# Substitutions in a minibinder against a NifU-family FeS assembly protein

The target was a NifU-family protein from Spirochaetia, part of the SUF system for assembling iron–sulfur clusters. Its binding site combined helical surfaces with loops bearing cysteine, arginine and tyrosine.

Target sequence: MSLSEDLYKDIIIEYSQNPKHFGEPAGCTIHEEGVNRSCGDEVTLHLQIEDGIIKTVGFTGQGCSISTASAEMLATVVEGKTLEEARDLIGRFKGMILEEKDPQFSDDLEDLEALKGVVRYPVRVKCATLSWNTLEQAIEQR

The binder had 64 residues and met this site with two helices.

Starting sequence: QPSWSKRELALFEFDLFMKRMDEAMIEFAKENGEDTEESVAFARFVNREIDRQFEELEEFLRRN

Folding the sequences together gives this model.
């Protein structure tokens, strides 16, 4: 077993404990719900988008440590980004998880690769992608 | 035969646990239907078990 491909990493635990973006920040006007009953997770993304920029990101709901870490990672990397940048990140992340593609993340985004180990557990893939699918849906028409 | 460190053994056992939980989820959904109240309840039970195992693994690896 390759330890570099294991799902467990200290970084996943760090992102799932006391997530900085958990909650509904003031000023959010977009509230997008994502539910995946097959993994028992629910997430609601709370967004403020102005001039094509994602100004504020929060999330609420319930889920396992994997979905929580994924949602916190998402919020961390897309806050302050344009919609185009967010769509690109969503595509790269989902390509990494669903198609095992090299996401070509820059060094400042390498924490996202910690979730690559989830591909070993098909049910957990749905946990890792839920918040990303929810964001994609929230910005689809914008 | 290479000997396993305590860390390597713990990670191997965690991998086996995760695979068994995935198998249990798939089997439960086959027998009870996807998106039923029973399957959602079981999925949430599995989530709690996985979270407990993550915390136990983290604590073990911090000490060893």
């Amino acid at each position: 077993m390759s330890l570099s491909e294991d799902l467990y990493k200290d970084i996943i635990i760090e992102y799932s404990q006391n997530p900085k973006h958990f909650g509904e920040p003031a000023g959010c006007t977009i509230h997008e719900e994502g539910v995946n009953r097959s993994c028992g997770d629910e997430v609601t993304l709370h967004l403020q988008i102005e001039d094509g920029i994602i100004k504020t990101v929060g999330f609420t709901g319930q889920g396992c440590s994997i979905s929580t870490a994924s949602a916190e990672m998402l919020a961390t990397v897309v806050e302050g980004k344009t919609l185009e940048e967010a769509r690109d990140l969503i595509g790269r992340f989902k390509g990494m998880i669903l198609e095992e593609k090299d996401p070509q993340f820059s060094d400042d985004l390498e924490d996202l690769e910690a979730l690559k180990g989830v591909v070993r557990y098909p049910v957990r893939v749905k946990c890792a992608t839920l918040s990303w699918n929810t964001l994609e849906q929230a910005i689809e028409q914008r | 035969q290479p000997s396993w460190s305590k860390r390597e053994l713990a990670l191997f056992e965690f991998d086996l646990f995760m695979k068994r939980m995935d198998e249990a989820m798939i089997e439960f959904a086959k027998e009870n239907g996807e998106d039923t109240e029973e399957s959602v309840a079981f999925a949430r039970f599995v989530n709690r078990e996985i979270d407990r195992q993550f915390e136990e693994l983290e604590e073990f690896l911090r000490r060893n």

All structures and binding outcomes here were computed, and none was tested experimentally. Each step modified the incumbent, the best design so far, and substitutions were carried forward only when the variant replaced it.

## Step 1: Leucine in place of Lys19, tyrosine in place of Ala43

Binder Lys19 lay against target Tyr121, near the like charge of Arg120, while Ala43 touched target Cys39. Compared with the incumbent, the pair produced looser predicted binding. Leucine removed the repulsion and tyrosine spread across target residues 37–40, but binder Val40 and Phe54 each lost a contact. Tyrosine may have been too bulky beside this loop.

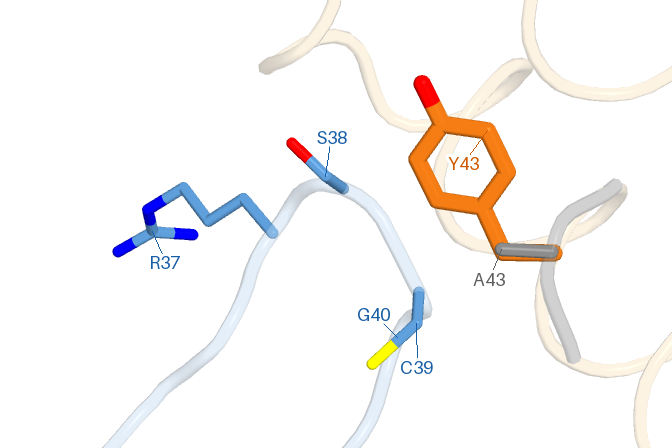
Tyrosine in place of Ala43 beside target Arg37 to Gly40, with the old side chain gray, the new orange and target residues blue. Here and below, any dashes link polar atoms that lie close in one sampled model; the discussion ignores those that don't recur across predictions.

## Step 2: Alanine in place of Ile26, asparagine in place of Asp35

Ile26 in the first helix grazed target Val123, and Asp35 in the connecting loop touched target Arg37. The prediction was reduced binding. Asparagine kept its contact, alanine made none steadily, and binder Asp22 lost its salt bridge to target Arg124. Either lost nonpolar surface or lost charge near Arg37 could have contributed.

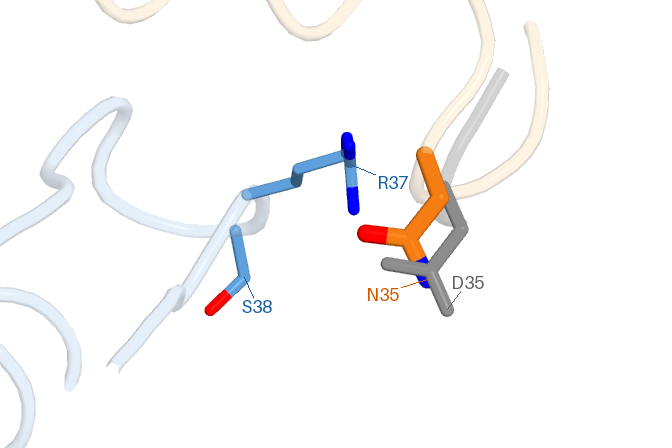
Asparagine in place of Asp35 near target Arg37 and Ser38.

## Step 3: Phenylalanine in place of both Glu8 and Asn47

Glu8 only brushed target Leu3, whereas Asn47 hydrogen-bonded to target Asp41, Arg124 and the Cys39 backbone. Modeled binding afterward was far weaker. No reliable complex emerged, plausibly because phenylalanine could not replace asparagine's hydrogen bonds.

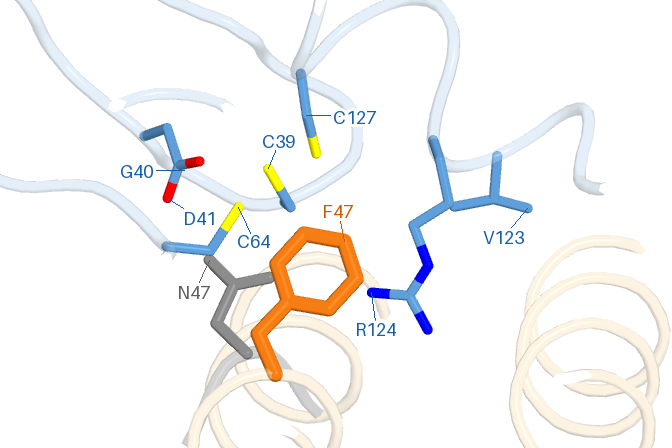
Phenylalanine in place of Asn47 among target Cys39, Asp41, Cys64 and Arg124.

## Step 4: Proline in place of Arg44

Arg44 in the second helix touched target Gly40 and formed a salt bridge with Glu42. With this substitution, predicted affinity fell. The binder's placement became uncertain; proline removed the charge and probably disrupted the helix too.

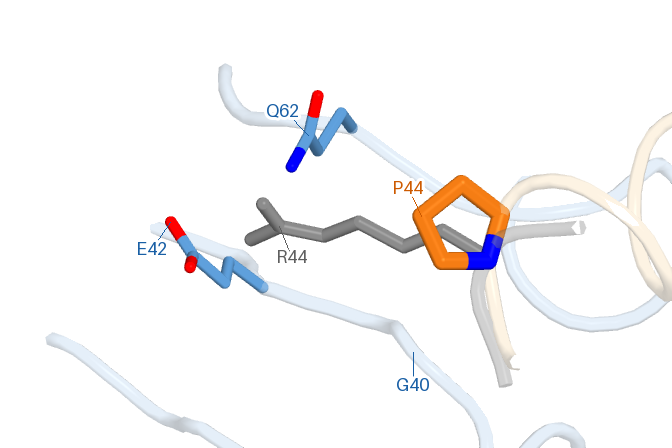
Proline in place of Arg44 near target Gly40 and Glu42.

## Step 5: Threonine in place of Phe14, arginine in place of Glu58

Phe14 had no consistent partner, and Glu58 rested on target Ile13. With both replaced, recognition was expected to improve, and the variant became the incumbent. Threonine touched target Lys9, while arginine retained Ile13 and hydrogen-bonded to target Gln17. Binder Arg7 and Asp15 gained salt bridges to target Asp10 and Lys9, respectively, suggesting a better fit along that target helix.

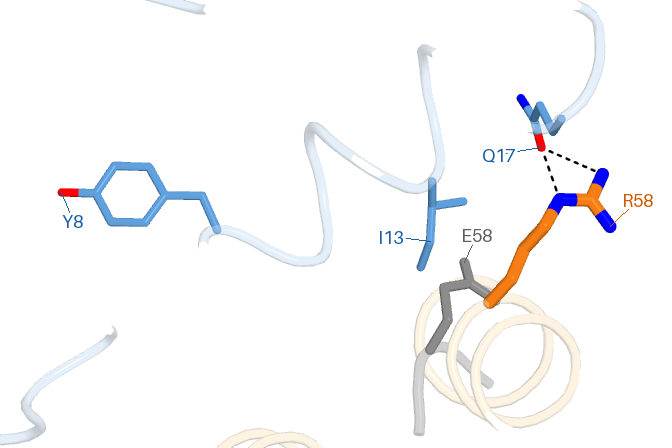
Arginine in place of Glu58 beside target Ile13 and Gln17.

## Step 6: Tyrosine in place of Leu11

Leu11 in the first helix contacted target Lys9. Tyrosine produced tighter predicted binding than the incumbent's and was retained. It touched target Asp6, Lys9 and Asp10, hydrogen-bonding to the last. A ring with a polar tip apparently suited this charged surface, outweighing the salt bridges lost by binder Arg7 and Asp22.

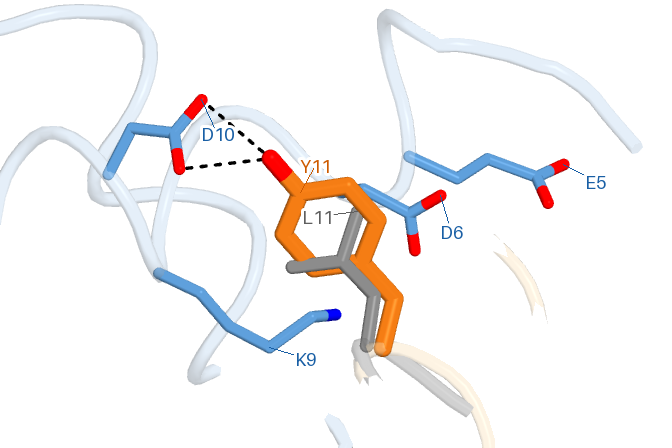
Tyrosine in place of Leu11 beside target Asp6, Lys9 and Asp10.

## Step 7: Asparagine in place of Asp51

Asp51 in the second helix touched target Cys64 and hydrogen-bonded to Ser65. The prediction was essentially unchanged binding, so the incumbent stayed. Asparagine preserved these contacts and added a hydrogen bond to the target's Gly63 backbone, suggesting that the charge was dispensable.

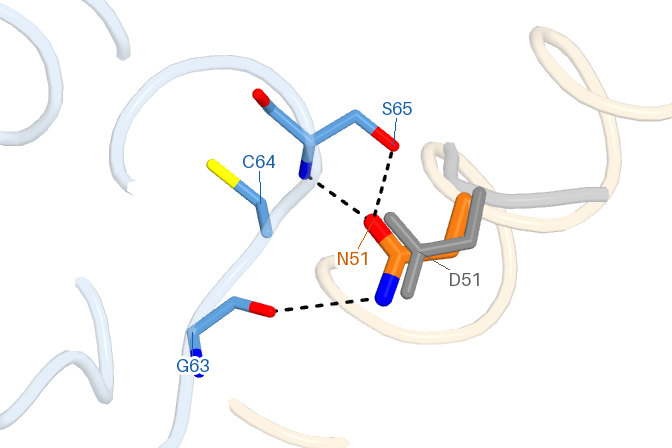
Asparagine in place of Asp51 beside target Gly63, Cys64 and Ser65.

## Step 8: Lysine in place of Tyr11, serine in place of Thr36

Tyr11 lay across target Asp6, Lys9 and Asp10, while Thr36 in the loop skimmed target Arg37. Computed binding afterward was much weaker. Lysine paired with target Glu5 instead, serine had no steady partner, and binder Thr14 left target Lys9. The new salt bridge seemingly could not replace tyrosine's broader contact.

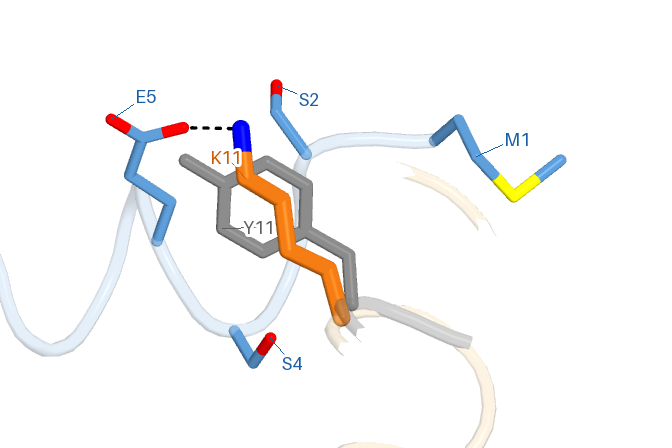
Lysine in place of Tyr11 near target Glu5, with the old binder laid onto the new pose.

## Step 9: Isoleucine in place of Met18, serine in place of Ala43

Met18 nestled against target Tyr121 and Arg124, and Ala43 against target Cys39. With these substitutions, predicted affinity fell sharply. Serine kept Cys39, but isoleucine exchanged Arg124 for target Tyr8, and binder Tyr11 lost target Asp6 and Asp10. A branched side chain may have shifted the first helix.

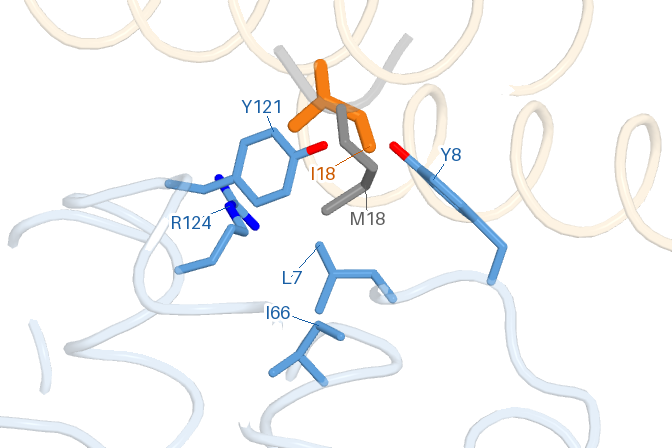
Isoleucine in place of Met18 among target Tyr8, Tyr121 and Arg124.

## Step 10: Glutamate in place of Arg44, tyrosine in place of Leu57

Arg44 paired with target Glu42, and Leu57 touched target Lys9 and Ile13. With both replaced, recognition was expected to deteriorate severely. The binder could not be placed reliably. Repulsion from Glu42 was a likely cause, though tyrosine might also have crowded the target helix.

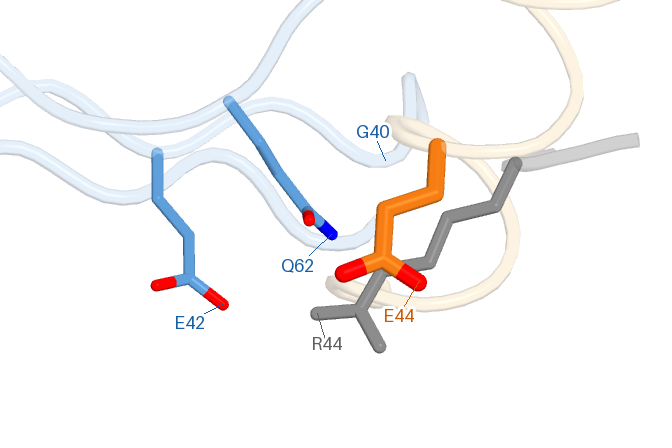
Glutamate in place of Arg44 near target Glu42, with the variant laid onto the earlier design's pose.

## Step 11: Leucine in place of both Glu8 and Met18

Glu8 scarcely reached target Met1, while Met18 contacted target Tyr121 and Arg124. The pair produced far looser modeled binding than the incumbent's. Leu8 made no lasting contact, and Leu18 kept only Tyr121. Like isoleucine, leucine missed Arg124, suggesting that methionine's unbranched reach mattered, although neither substitution was tested alone.

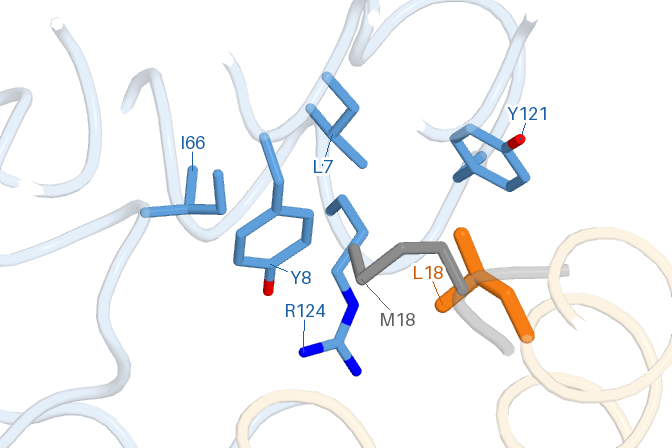
Leucine in place of Met18 near target Tyr121 and Arg124.

## Step 12: Valine in place of Met25, glutamate in place of Asp35

Met25 touched target Val123, and Asp35 formed a salt bridge with target Arg37. The prediction was enhanced binding, making this variant the incumbent. Valine kept Val123, while glutamate traded the salt bridge for a backbone hydrogen bond to Arg37. Binder Asp22 and Ile26 reached target Pro122, and Asp22 regained its salt bridge to Arg124. The smaller valine perhaps let the helix settle closer, but the two effects were not separated.

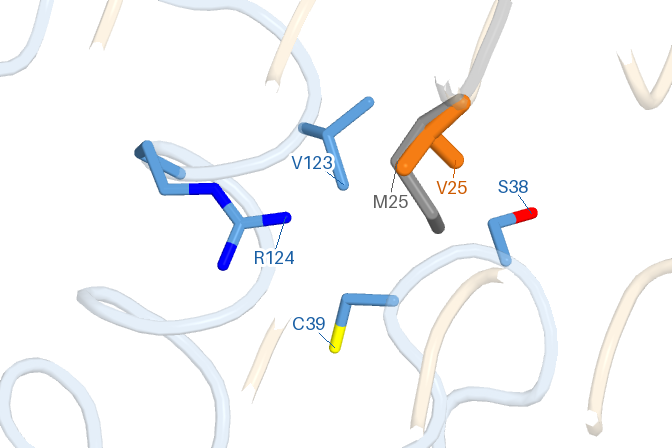
Valine in place of Met25 near target Val123 and Arg124.

## Step 13: Glutamate in place of Thr14, alanine in place of Phe54

Both original residues touched target Lys9, and Phe54 also covered target Ile12 and Ile13. Predicted binding afterward was far weaker. Neither replacement held a contact, and binder Tyr11 lost target Asp10. Removing the ring probably uncovered the hydrophobic patch, and glutamate may have been unwelcome near the target's acidic residues.

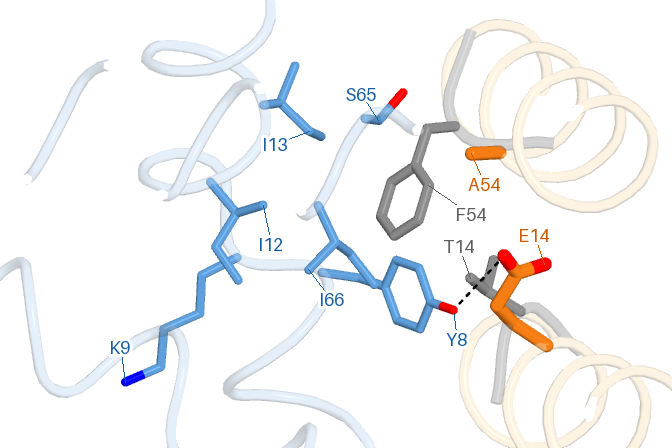
Alanine in place of Phe54 and glutamate in place of Thr14 near target Lys9, Ile12 and Ile13.

## Step 14: Arginine in place of Lys19, glutamate in place of Asp51

Lys19 now only grazed target Tyr121, while Asp51 hydrogen-bonded to target Ser65. With this modification, computed affinity fell steeply. Arginine lay against Tyr121 near the like-charged target Arg120. Glutamate kept the Ser65 bonds, but binder Tyr11 and Asp15 lost contacts. Repulsion or the longer acid might have displaced the binder.

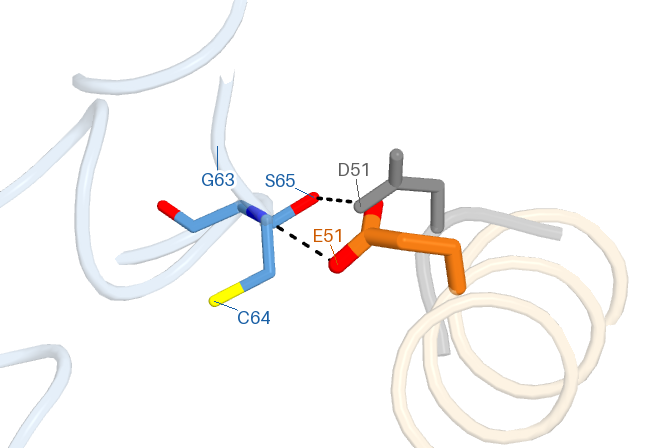
Glutamate in place of Asp51 beside target Cys64 and Ser65.

## Step 15: Asparagine in place of Asp51

Asp51 still engaged target Cys64 and Ser65 in the incumbent carrying Val25 and Glu35. With asparagine there, recognition was expected to continue about unaltered, and aspartate stayed. The extra hydrogen bond to target Gly63 reappeared, again without evident benefit.

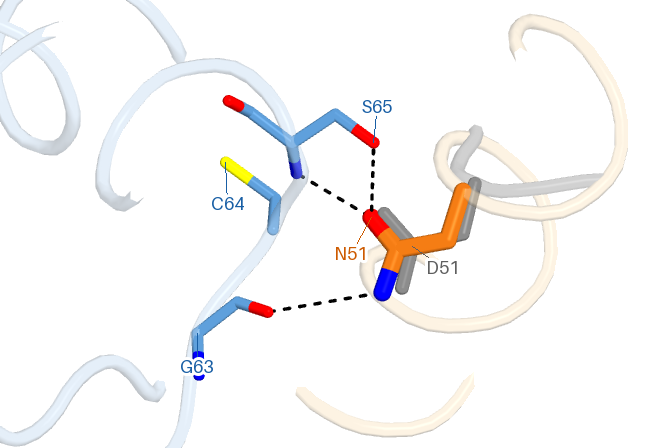
Asparagine in place of Asp51 near target Gly63, Cys64 and Ser65.

## Step 16: Glutamate in place of Lys19

Lys19 made only glancing contact with target Tyr121. Reversing its charge produced roughly equivalent predicted binding, leaving the incumbent standing. Glutamate touched Tyr121 just as lightly, suggesting a peripheral position.

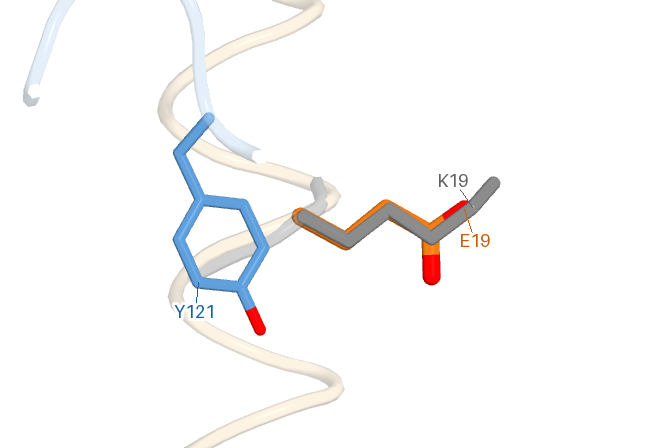
Glutamate in place of Lys19 near target Tyr121.

## Step 17: Asparagine in place of Asp51, leucine in place of Glu56

Asp51 met target Cys64 and Ser65, whereas Glu56 had no regular partner. The prediction was little change in binding, and neither substitution was kept. Asparagine again added target Gly63, while leucine stayed off the interface, where it presumably had little to offer.

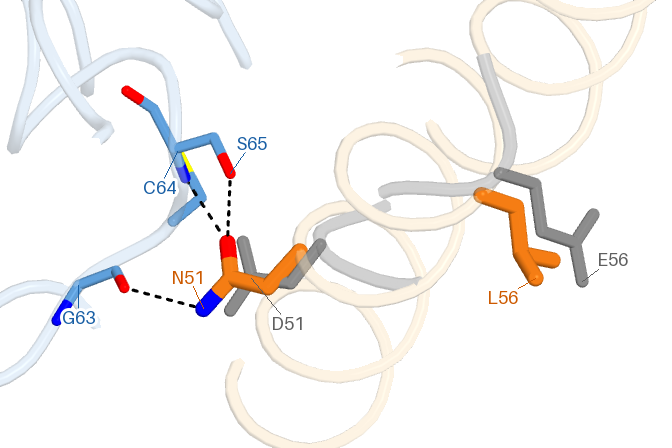
Asparagine in place of Asp51 and leucine in place of Glu56, with target Gly63 to Ser65.

## Step 18: Phenylalanine in place of Lys19

Lys19 sat at the edge of target Tyr121. Modeled binding after the substitution was about the same, so lysine remained. Phenylalanine hardly reached the tyrosine, apparently gaining no useful aromatic packing.

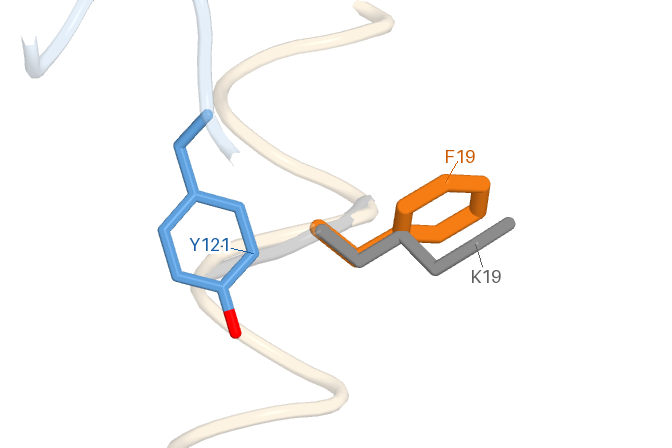
Phenylalanine in place of Lys19 near target Tyr121.

## Step 19: Glycine in place of Glu35, alanine in place of Val40

Both binder residues leaned on target Arg37, with Glu35 adding a backbone hydrogen bond. With these substitutions, predicted affinity fell greatly. No dependable complex emerged. Trimming both side chains probably removed support for Arg37, and glycine may have loosened the loop.

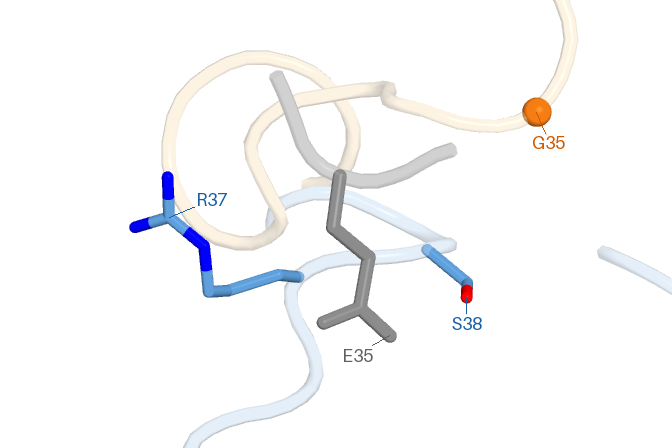
Glycine in place of Glu35 near target Arg37 and Ser38, with the variant laid onto the earlier design's pose.

## The final design and the target's preferences

The best design came from step 12 and was predicted to bind far better than the start, with a confidently modeled interface. It carried Tyr11, Thr14, Val25, Glu35 and Arg58; only tyrosine's benefit had been isolated.

Final sequence: QPSWSKRELAYFETDLFMKRMDEAVIEFAKENGEETEESVAFARFVNREIDRQFEELREFLRRN

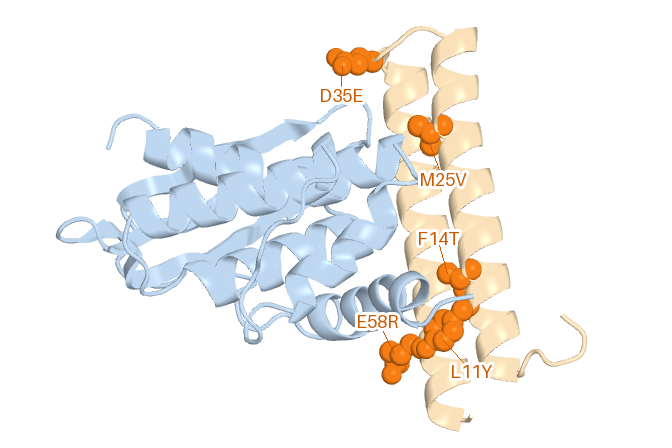
The final complex, with the target pale blue, the binder pale orange and side chains differing from the start as orange spheres.

Along the target helix from Asp6 to Ile13, the predictions favored a polar aromatic at binder position 11 and hydrophobic bulk at 54, with Thr14 and Arg58 as a pair. Against target Tyr121 to Arg124, the favored binder offered flexible Met18, acidic Asp22 and compact Val25. Facing target Arg37 to Glu42, it used Glu35 and Val40 for packing, small Ala43, positive Arg44 and hydrogen-bonding Asn47. Binder position 51 accepted either short polar side chain, aspartate or asparagine, beside target Ser65.

The predictions disfavored proline at binder position 44. On the less certain evidence of paired substitutions, they also disfavored lysine at 11, branching at 18, glutamate at 44 or 51, aromatic rings at 43 or 47, and trimming at 35, 40 or 54. Changes at the peripheral positions 19 and 56 offered no predicted gain.